# Side-chain requirements of a minibinder against an actinomycete polyketide cyclase

The target is a polyketide cyclase from Actinomycetes, or possibly one domain of it.

Target sequence: MPCPAPPDAFYDLLVDPRRRPEWQSSLRRVDAVRPAGGGPVASSGTTWRDVTVVPGITPSMRLTVAERPTHWVEEGRFGAFRAWLRLDLLPHGAGSQAVPRFVVHGPLGLGRLLTLTAVPAIRADLHRAAALAAGA

Starting minibinder, 91 residues: QKKLTSKEIYYLLLIFVAAYEKIKSKAKKEGDDKLLKALESDDLDDEEVEQGYIDYLMENFGFSKKKAKLYVKNVKDFVKGNLDFDQDFFN

In silico complex, binder last:
């Protein structure tokens, strides 16, 4: 998914949980953003809670890897469900290319279904984020 | 059977995540060990699991019984590879 903003600018928008509701269509808001050890919110160990558009779906989230500007990894937990997202940013001309990888583990085949269907939704949301990064 | 968009499938799956957790919580509260075991075994064809999803959709989203049964069937069909969806929207 291409973006006209360079990797560091796009990374800084994407990694910040406080800005996630601006571009992720499944979120109404995020709550309880807690940076690790007095560091910035874009650091490994930062936690927050997603409040999704589906009532009662409020995963606990953690930024587990933050290697600015190349990639970050976040993990989510909700009941028996576990989500993992890695986003890689590559230079692309004067801009960047976002490459998402997403996995959900969960019962009753629902983890597999979420894994298969979420990547297109993530790519659509990244298109919106690219527009925000270009306008910044 | 209609071909669902990726967004419709994703939203349906999020509803089923909520349903799974509510059904499990209710089964624990009521001591329904058979239902708990069926939920733990990933058996979407189990009658009590299927009925739990149907009931949840009717009670929490106002679905008719016919609509709830169709939605549960669509999730089962998707798990088995029998239901396609449109991904072109995201290009």
């Amino acid at each position: 998914m291409p973006c006209p903003a360079p990797p560091d600018a796009f990374y800084d928008l994407l990694v910040d949980p406080r800005r996630r509701p601006e571009w992720q269509s499944s979120l109404r808001r995020v709550d309880a953003v807690r940076p690790a050890g007095g560091g910035p919110v874009a650091s490994s160990g930062t936690t927050w809670r997603d409040v999704t558009v589906v009532p009662g779906i409020t995963p606990s989230m953690r930024l587990t890897v933050a290697e600015r500007p190349t990639h970050w990894v976040e993990e989510g937990r909700f009941g028996a469900f576990r989500a993992w997202l890695r986003l890689d940013l590559l230079p692309h001309g004067a801009g960047s290319q976002a490459v998402p990888r997403f996995v959900v583990h969960g019962p009753l085949g629902l983890g597999r279904l979420l894994t298969l269907t979420a990547v297109p939704a993530i790519r659509a949301d990244l298109h919106r984020a690219a527009a925000l990064a270009a306008g910044a | 059977q209609k071909k669902l968009t990726s967004k419709e499938i994703y939203y349906l799956l999020l509803i089923f995540v909520a349903a799974y957790e509510k059904i499990k919580s209710k089964a624990k509260k009521e001591g329904d060990d058979k239902l708990l075991k069926a939920l733990e075994s990933d058996d979407l064809d189990d009658e009590e699991v299927e009925q739990g999803y149907i009931d949840y959709l009717m009670e929490n989203f106002g679905f008719s019984k016919k609509k709830a049964k169709l939605y549960v069937k669509n999730v089962k069909d998707f798990v088995k590879g029998n239901l396609d969806f449109d991904q072109d929207f995201f290009n």

The site is largely hydrophobic. It combines a target helix bearing Leu110, Leu113, Leu114 and Thr117, the strand residues Phe78 and Phe81, and loops carrying Val54, Ile57 and Leu108. The starting binder lays its first helix across this surface, with helix 4 alongside.

All structures and mutation effects are inferred from computational predictions, and none is measured. Each trial is made on, and compared with, the running best, initially the starting design.

## 1. F90M

It would seem that F90M leaves predicted affinity for the target where it was. Binder Phe90, in the terminal loop, only grazes target Pro120, and methionine finds no lasting partner. So marginal a contact appears dispensable. The starting design remains the running best.

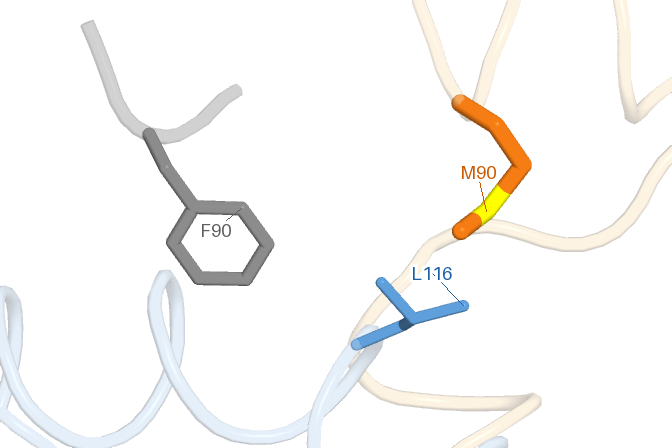
F90M near target Leu116, with the old binder laid onto the new pose, the old side chain gray, the new one orange and the target blue. The close-ups each come from a single predicted structure, whose polar contacts are dashed; a bond that most other predictions lack is treated as absent in the text.

## 2. V17F and F85T

There is reason to expect that V17F with F85T makes binding weaker. Binder Val17 sits in helix 1 against target Ile57, Phe78 and Phe81, while the loop residue Phe85 meets target Thr117. The variant cannot be placed reliably. A ring may crowd the valine's niche, or threonine may cover too little surface. Neither mutation is kept.

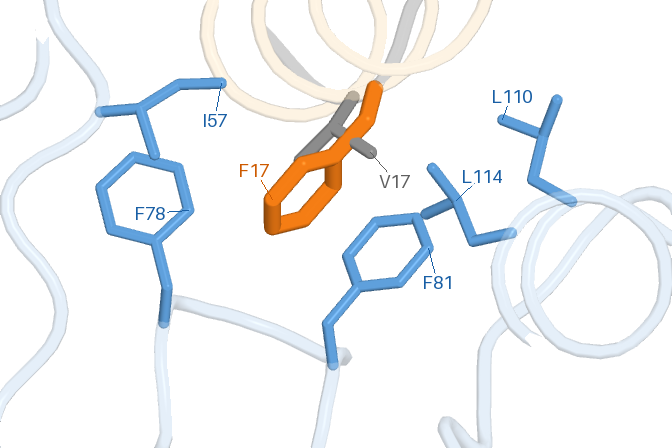
V17F with target Ile57, Phe78, Phe81, Leu110 and Leu114.

## 3. E21D and V49F

The pairing of E21D and V49F is predicted to reduce affinity, and is dropped. Binder Glu21, in helix 1, lies against target Phe78 and Gly79 and hydrogen-bonds to the Ala80 backbone; binder Val49, in helix 3, has no regular partner. The modelled complex becomes uncertain. Aspartate, one methylene shorter, may not reach that backbone, although the added phenylalanine could equally be responsible.

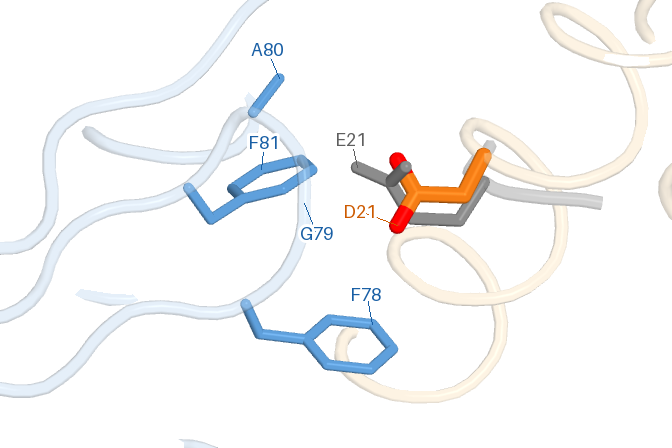
E21D with target Phe78, Gly79, Ala80 and Phe81.

## 4. I9T

I9T would seem to leave computed affinity unchanged. In binder helix 1, threonine turns isoleucine's glancing contact with target Thr117 into a steadier one, and binder Glu21 gains target Phe81. This position apparently tolerates a smaller, polar side chain, but Ile9 stays.

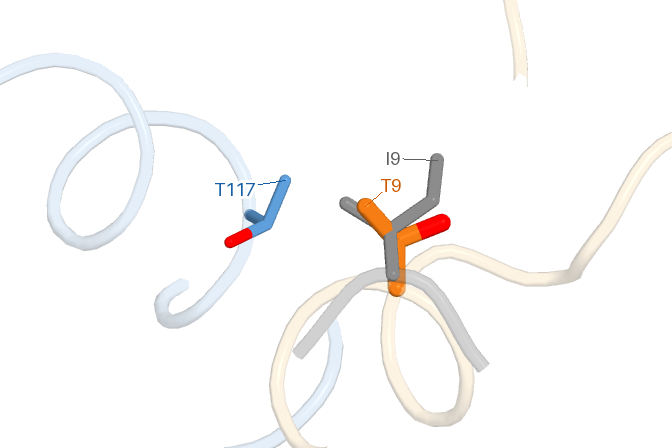
I9T beside target Thr117.

## 5. D55N and V79K

Together, D55N and V79K are expected to make binding much stronger, and the variant becomes the running best. Binder position 55, in helix 3, stays clear of the target. In helix 4, Lys79 retains valine's contact with target Leu113, plausibly through its aliphatic stem.

Binder Tyr10 gains target Ala121, Val17 gains Leu114, and Asp42 adds a hydrogen bond to the Gly109 backbone, while binder Leu44 loosens from Leu108. Both mutations also make this acidic binder less negative. Which one supplies the benefit is unresolved.

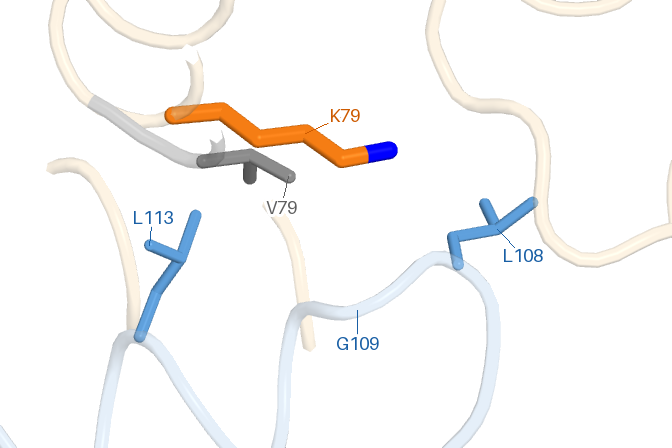
V79K with target Leu108, Gly109 and Leu113.

## 6. L14F and L44I

The L14F and L44I variant lowers predicted affinity and is set aside. Binder Leu14, in helix 1, touches target Val54, Ile57 and Leu114. Phenylalanine keeps the first two but exchanges Leu114 for the polar Ser26 and Thr52, possibly a poor trade for a hydrophobic ring. Binder loop position 44 skims target Leu108 either way, and binder Lys79 leaves Leu113. The two effects cannot be separated.

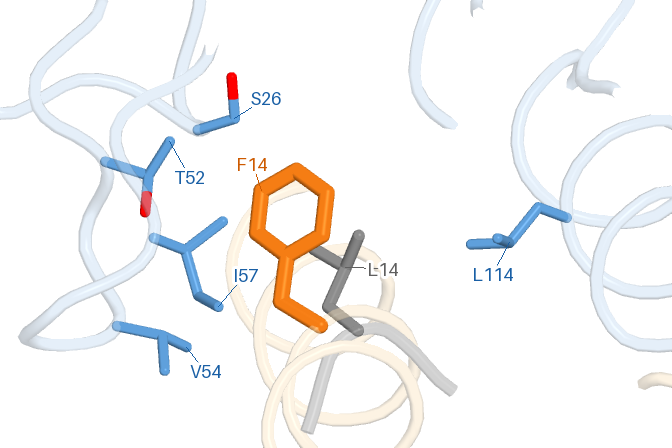
L14F with target Ser26, Thr52, Val54, Ile57 and Leu114.

## 7. F16Y and F78L

It would seem that F16Y with F78L leaves modelled affinity lower. Tyrosine preserves the contact between binder helix 1 and target Leu110. In binder helix 4, however, leucine loses the hold that Phe78 has on target Leu113 and Thr117, and binder Asp42 loses its hydrogen bond to the Leu108 backbone. The shorter reach at position 78 is a plausible cause, though not isolated. Both phenylalanines stay.

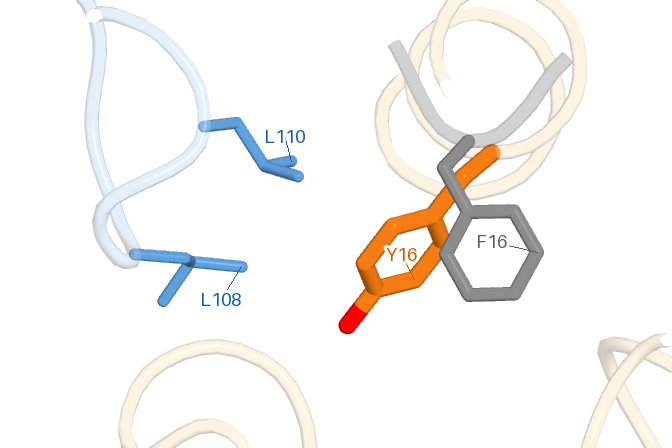
F16Y with target Leu108 and Leu110.

## 8. L13F and F16D

L13F combined with F16D can be expected to weaken binding greatly. In binder helix 1, Leu13 rests on target Leu113, Leu114 and Thr117, and Phe16 on Leu110. No dependable arrangement emerges for the variant, which is discarded. Extra bulk at position 13 could obstruct the fit, and aspartate at 16 would bring charge into nonpolar surroundings.

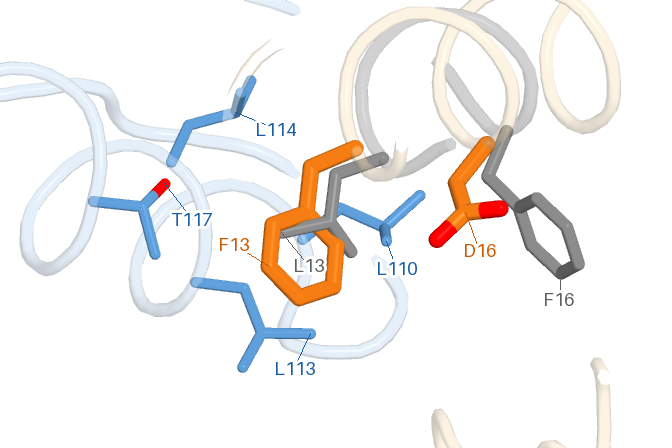
L13F and F16D with target Leu110, Leu113, Leu114 and Thr117.

## 9. L44H

L44H is an affinity-neutral change in the prediction and is not adopted. Histidine gives up the binder loop's faint contact with target Leu108, which binder Lys79 now touches. Other contacts come and go without net effect, suggesting that Leu44 contributes little.

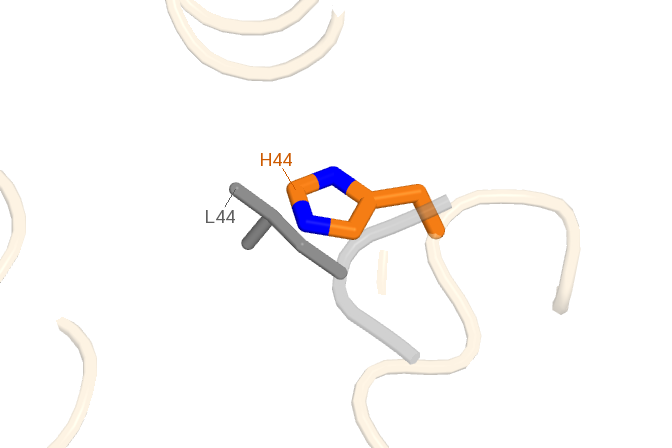
L44H, with the old binder laid onto the new pose and no target residue close enough to draw.

## 10. F16A

F16A appears to leave predicted affinity much lower, so Phe16 is retained. Alanine still touches target Leu110, but binder Tyr10 loses target Ala121 and Val17 loses Leu114. Those same losses are harmless in trial 9, so the missing ring is the likelier cause. A methyl group buries far less surface and may also support the binder's own helices less well.

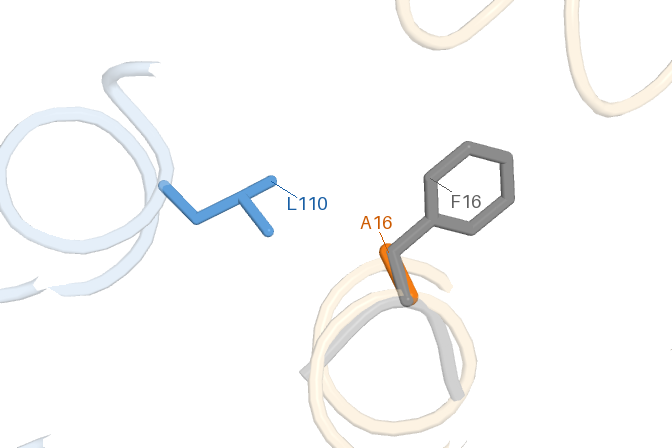
F16A beside target Leu110.

## 11. V49M

There is reason to expect that V49M makes binding much weaker. In the running best, binder Val49 touches target Leu108 from helix 3; with methionine, the binder's placement is uncertain. A compact side chain may be needed here, which would also fit the result with phenylalanine in trial 3. Valine stays.

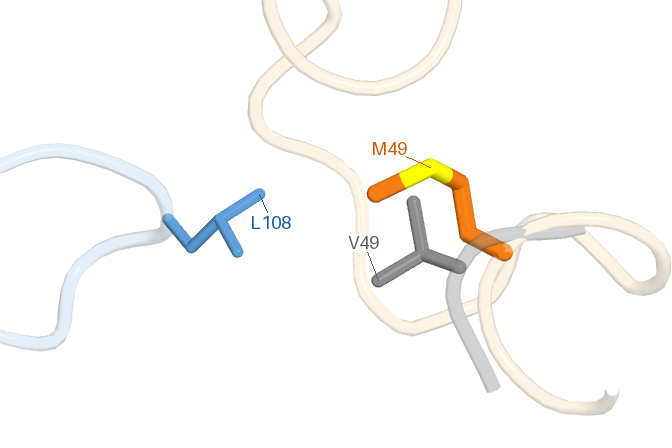
V49M near target Leu108.

## 12. Y10I

Y10I is modelled as an affinity-reducing change and is not carried forward. From binder helix 1, Tyr10 spans target Leu114, Thr117, Ala118 and Ala121, whereas isoleucine reaches only Thr117. Hydrophobicity alone seems insufficient here: the broad ring covers successive turns of the target helix, which the shorter side chain does not.

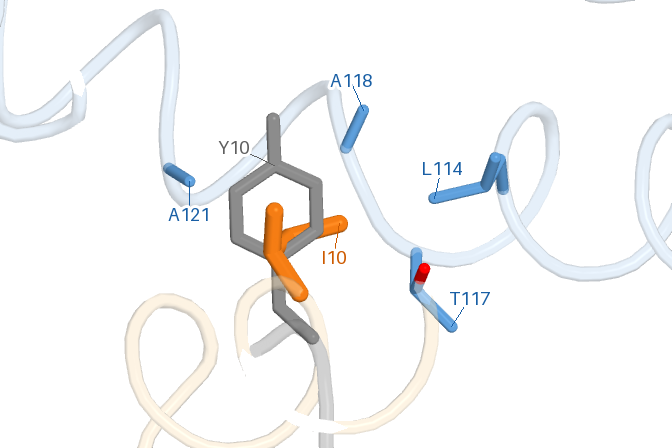
Y10I with target Leu114, Thr117, Ala118 and Ala121.

## 13. D77V

It would seem that D77V leaves predicted affinity much higher, making this the new running best. Neither residue at this helix 4 position engages the target, but the binder shifts. Its Ser6 now hydrogen-bonds to the target Thr117 backbone, Lys7 meets Ala121, and Glu21 meets Phe81. Binder Tyr10, Leu13 and Phe16 release target Ala121, Thr117 and Leu110, respectively.

The benefit is presumably indirect. Replacing a carboxylate with a nonpolar group may change how helix 4 settles within the binder.

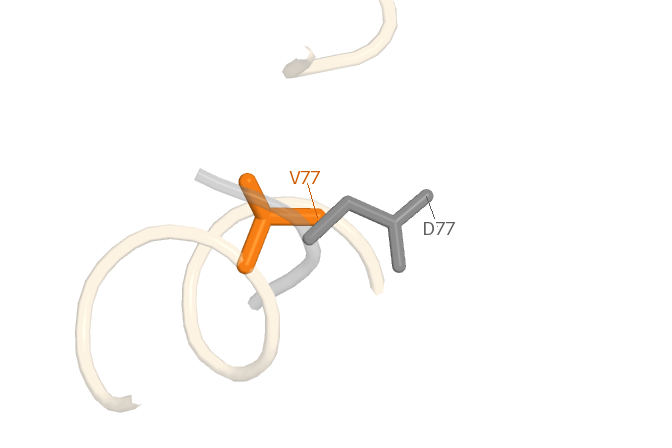
D77V, with the old binder laid onto the new pose and no target residue near enough to show.

## 14. Y10L and L14M

Y10L with L14M is expected to make binding much weaker, and both are rejected. In binder helix 1, Leu10 keeps only target Ala118, losing Leu114 and Thr117. Met14 also leaves Leu114, touching Thr52, Val54 and Ile57. Hydrogen bonds from binder Ser6 to target Thr117 and Tyr11 to Ser25 disappear, and a new salt bridge from binder Lys7 to target Asp125 does not compensate. Uncovering Leu114 may be costly, as trials 6 and 12 also suggest.

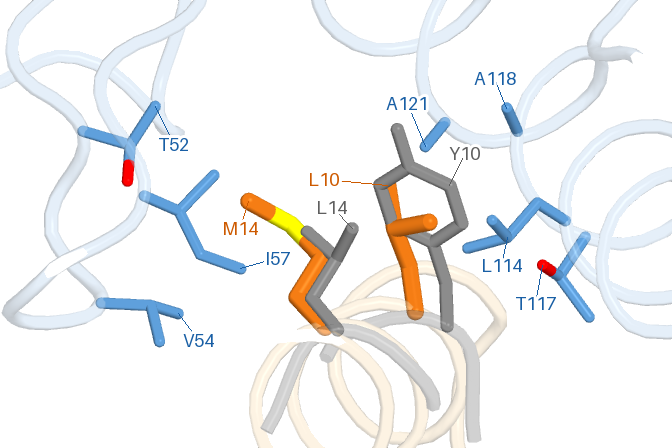
Y10L and L14M with target Val54, Ile57, Leu114, Thr117 and Ala118.

## 15. K34A

K34A sharply reduces computed affinity and is not kept. Binder position 34, in helix 2, lies off the interface before and after. Yet helix 4 loosens: binder Val75 loses target Leu108, Phe78 loses Leu110, and Lys79 loses its backbone hydrogen bond with Leu108. Gains elsewhere, including binder Phe16 on target Leu110, do not offset this. The contacts do not explain how the effect travels.

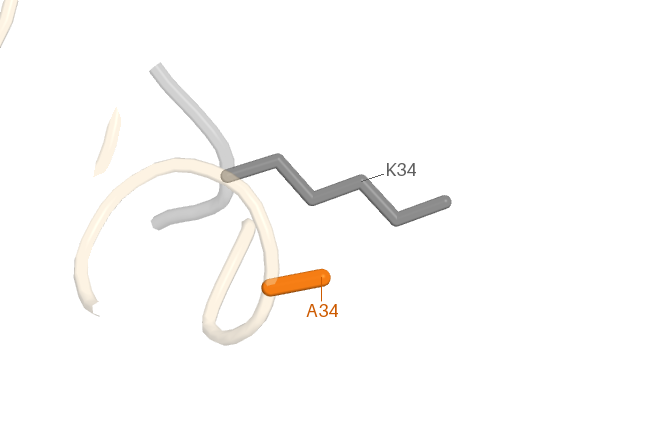
K34A, with the old binder laid onto the new pose and no target residue within drawing range.

## 16. L35F and E50K

L35F with E50K would seem to leave modelled affinity far lower, and the running best stands. Neither binder position, in helices 2 and 3 respectively, holds a target contact before or after. The same three helix 4 interactions vanish as in trial 15. Added bulk or reversed charge may disturb the binder's fold, but neither is tested alone.

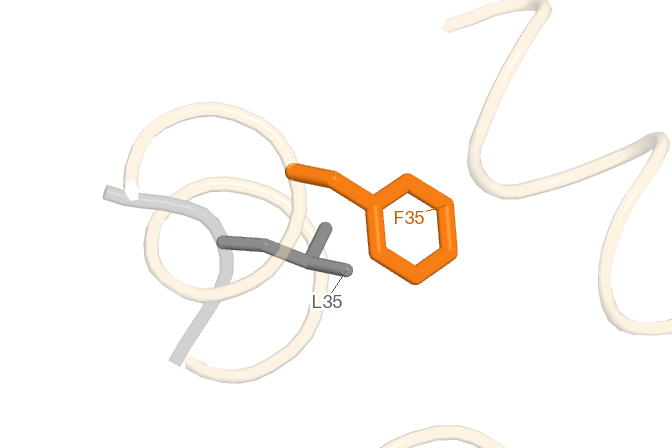
L35F, with no target residue close enough to draw.

## 17. D46S

There is reason to expect that D46S weakens binding greatly, so Asp46 stays. This binder loop position has no lasting target partner in either form, yet the binder shifts. Its Ser6 and Lys7 lose hydrogen bonds to target Thr117 and Ser25, despite new hydrophobic contacts further along helix 1. Aspartate may help organize the loop preceding helix 3, though the contacts do not establish this.

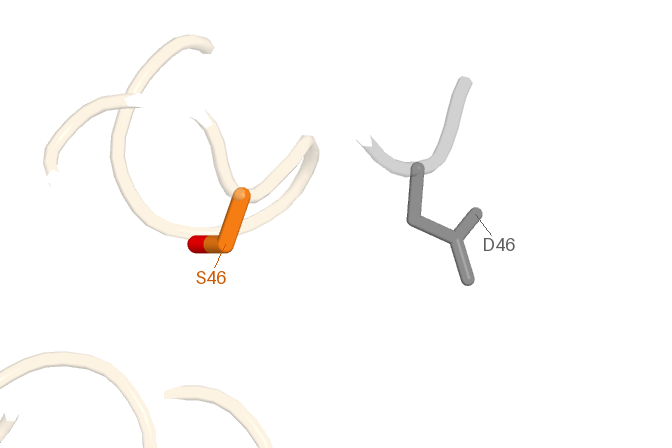
D46S, with the old binder laid onto the new pose and no target residue near enough to include.

## 18. K24V

K24V is predicted to be affinity-neutral and is not adopted. Binder Lys24, late in helix 1, only brushes target Ala80, and valine makes no persistent contact. The position appears to lie beyond the useful part of the interface.

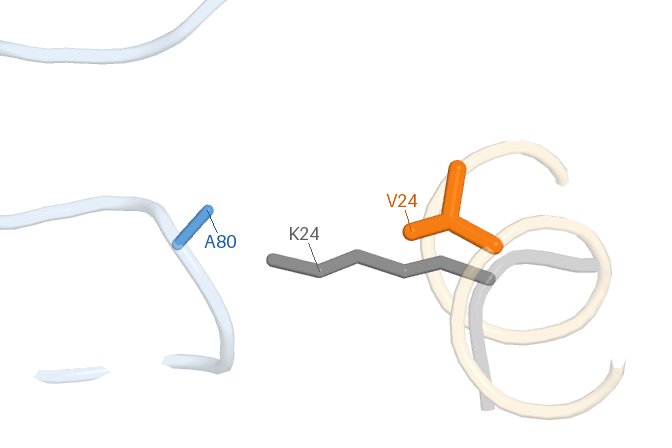
K24V near target Ala80.

## 19. D46S and Y53I

It would seem that D46S with Y53I leaves predicted affinity much lower, and neither is kept. Binder loop position 46 and helix 3 position 53 both remain off the interface, while the three helix 4 interactions lost in trial 15 disappear again. Since D46S alone causes a large decline, Y53I evidently fails to rescue it, but its own effect is unknown.

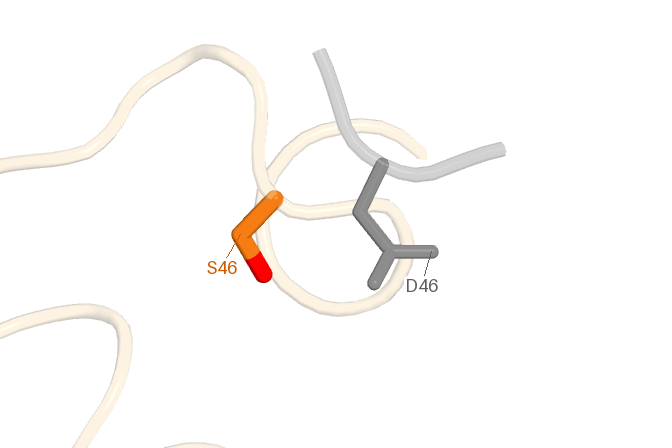
D46S in the double variant, with the old binder laid onto the new pose and no target residue close enough to draw.

## The resulting design

The overall best comes from trial 13 and carries D55N, D77V and V79K. Its modelled interface is confident, and it is predicted to bind much more strongly than the starting design.

Final sequence: QKKLTSKEIYYLLLIFVAAYEKIKSKAKKEGDDKLLKALESDDLDDEEVEQGYINYLMENFGFSKKKAKLYVKNVKVFKKGNLDFDQDFFN

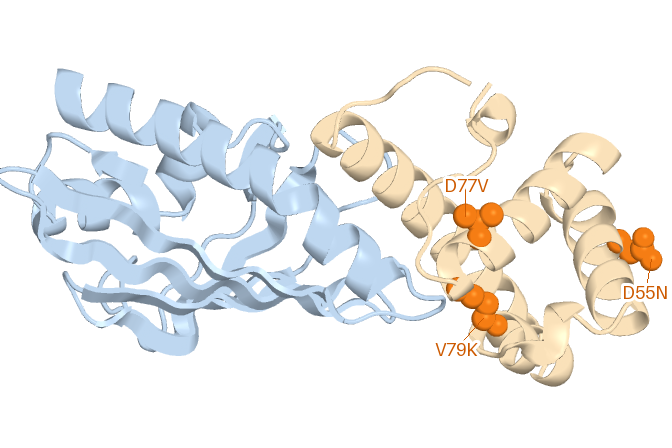
The final complex, with the target pale blue, the binder pale orange and the side chains that differ from the start as orange spheres.

## What the target asks of a binder

The predictions favor a largely hydrophobic face on binder helix 1. Position 10 suits a broad aromatic across target Leu114, Thr117 and Ala118. Leucines at 13 and 14 share Leu114, a compact Val17 fits among Ile57, Phe78 and Phe81, and Tyr20 covers Phe81, Pro107 and Leu108. At the margins, binder Ser6 and Glu21 hydrogen-bond to the target backbone, and Lys7 and Tyr11 to target Ser25. Several of these preferences rest on paired mutations or modelled contacts alone.

Binder helix 4 supplies a second grip, with Val75 and Lys79 at target Leu108 and the Phe78 ring on Leu110 and Leu113; Leu83, just beyond it, covers Leu113 and Thr117. Off the interface, the predictions favor valine over aspartate at binder position 77, and Asn55 in company with Lys79.

Binder positions 9, 24, 44 and 90 tolerate the single changes tried. The predictions disfavor replacing Tyr10 with an aliphatic residue, trimming Phe16 to alanine and enlarging Val49. They also favor preserving binder Lys34 and Asp46, since a residue that does not touch this target can still influence how the binder sits on it.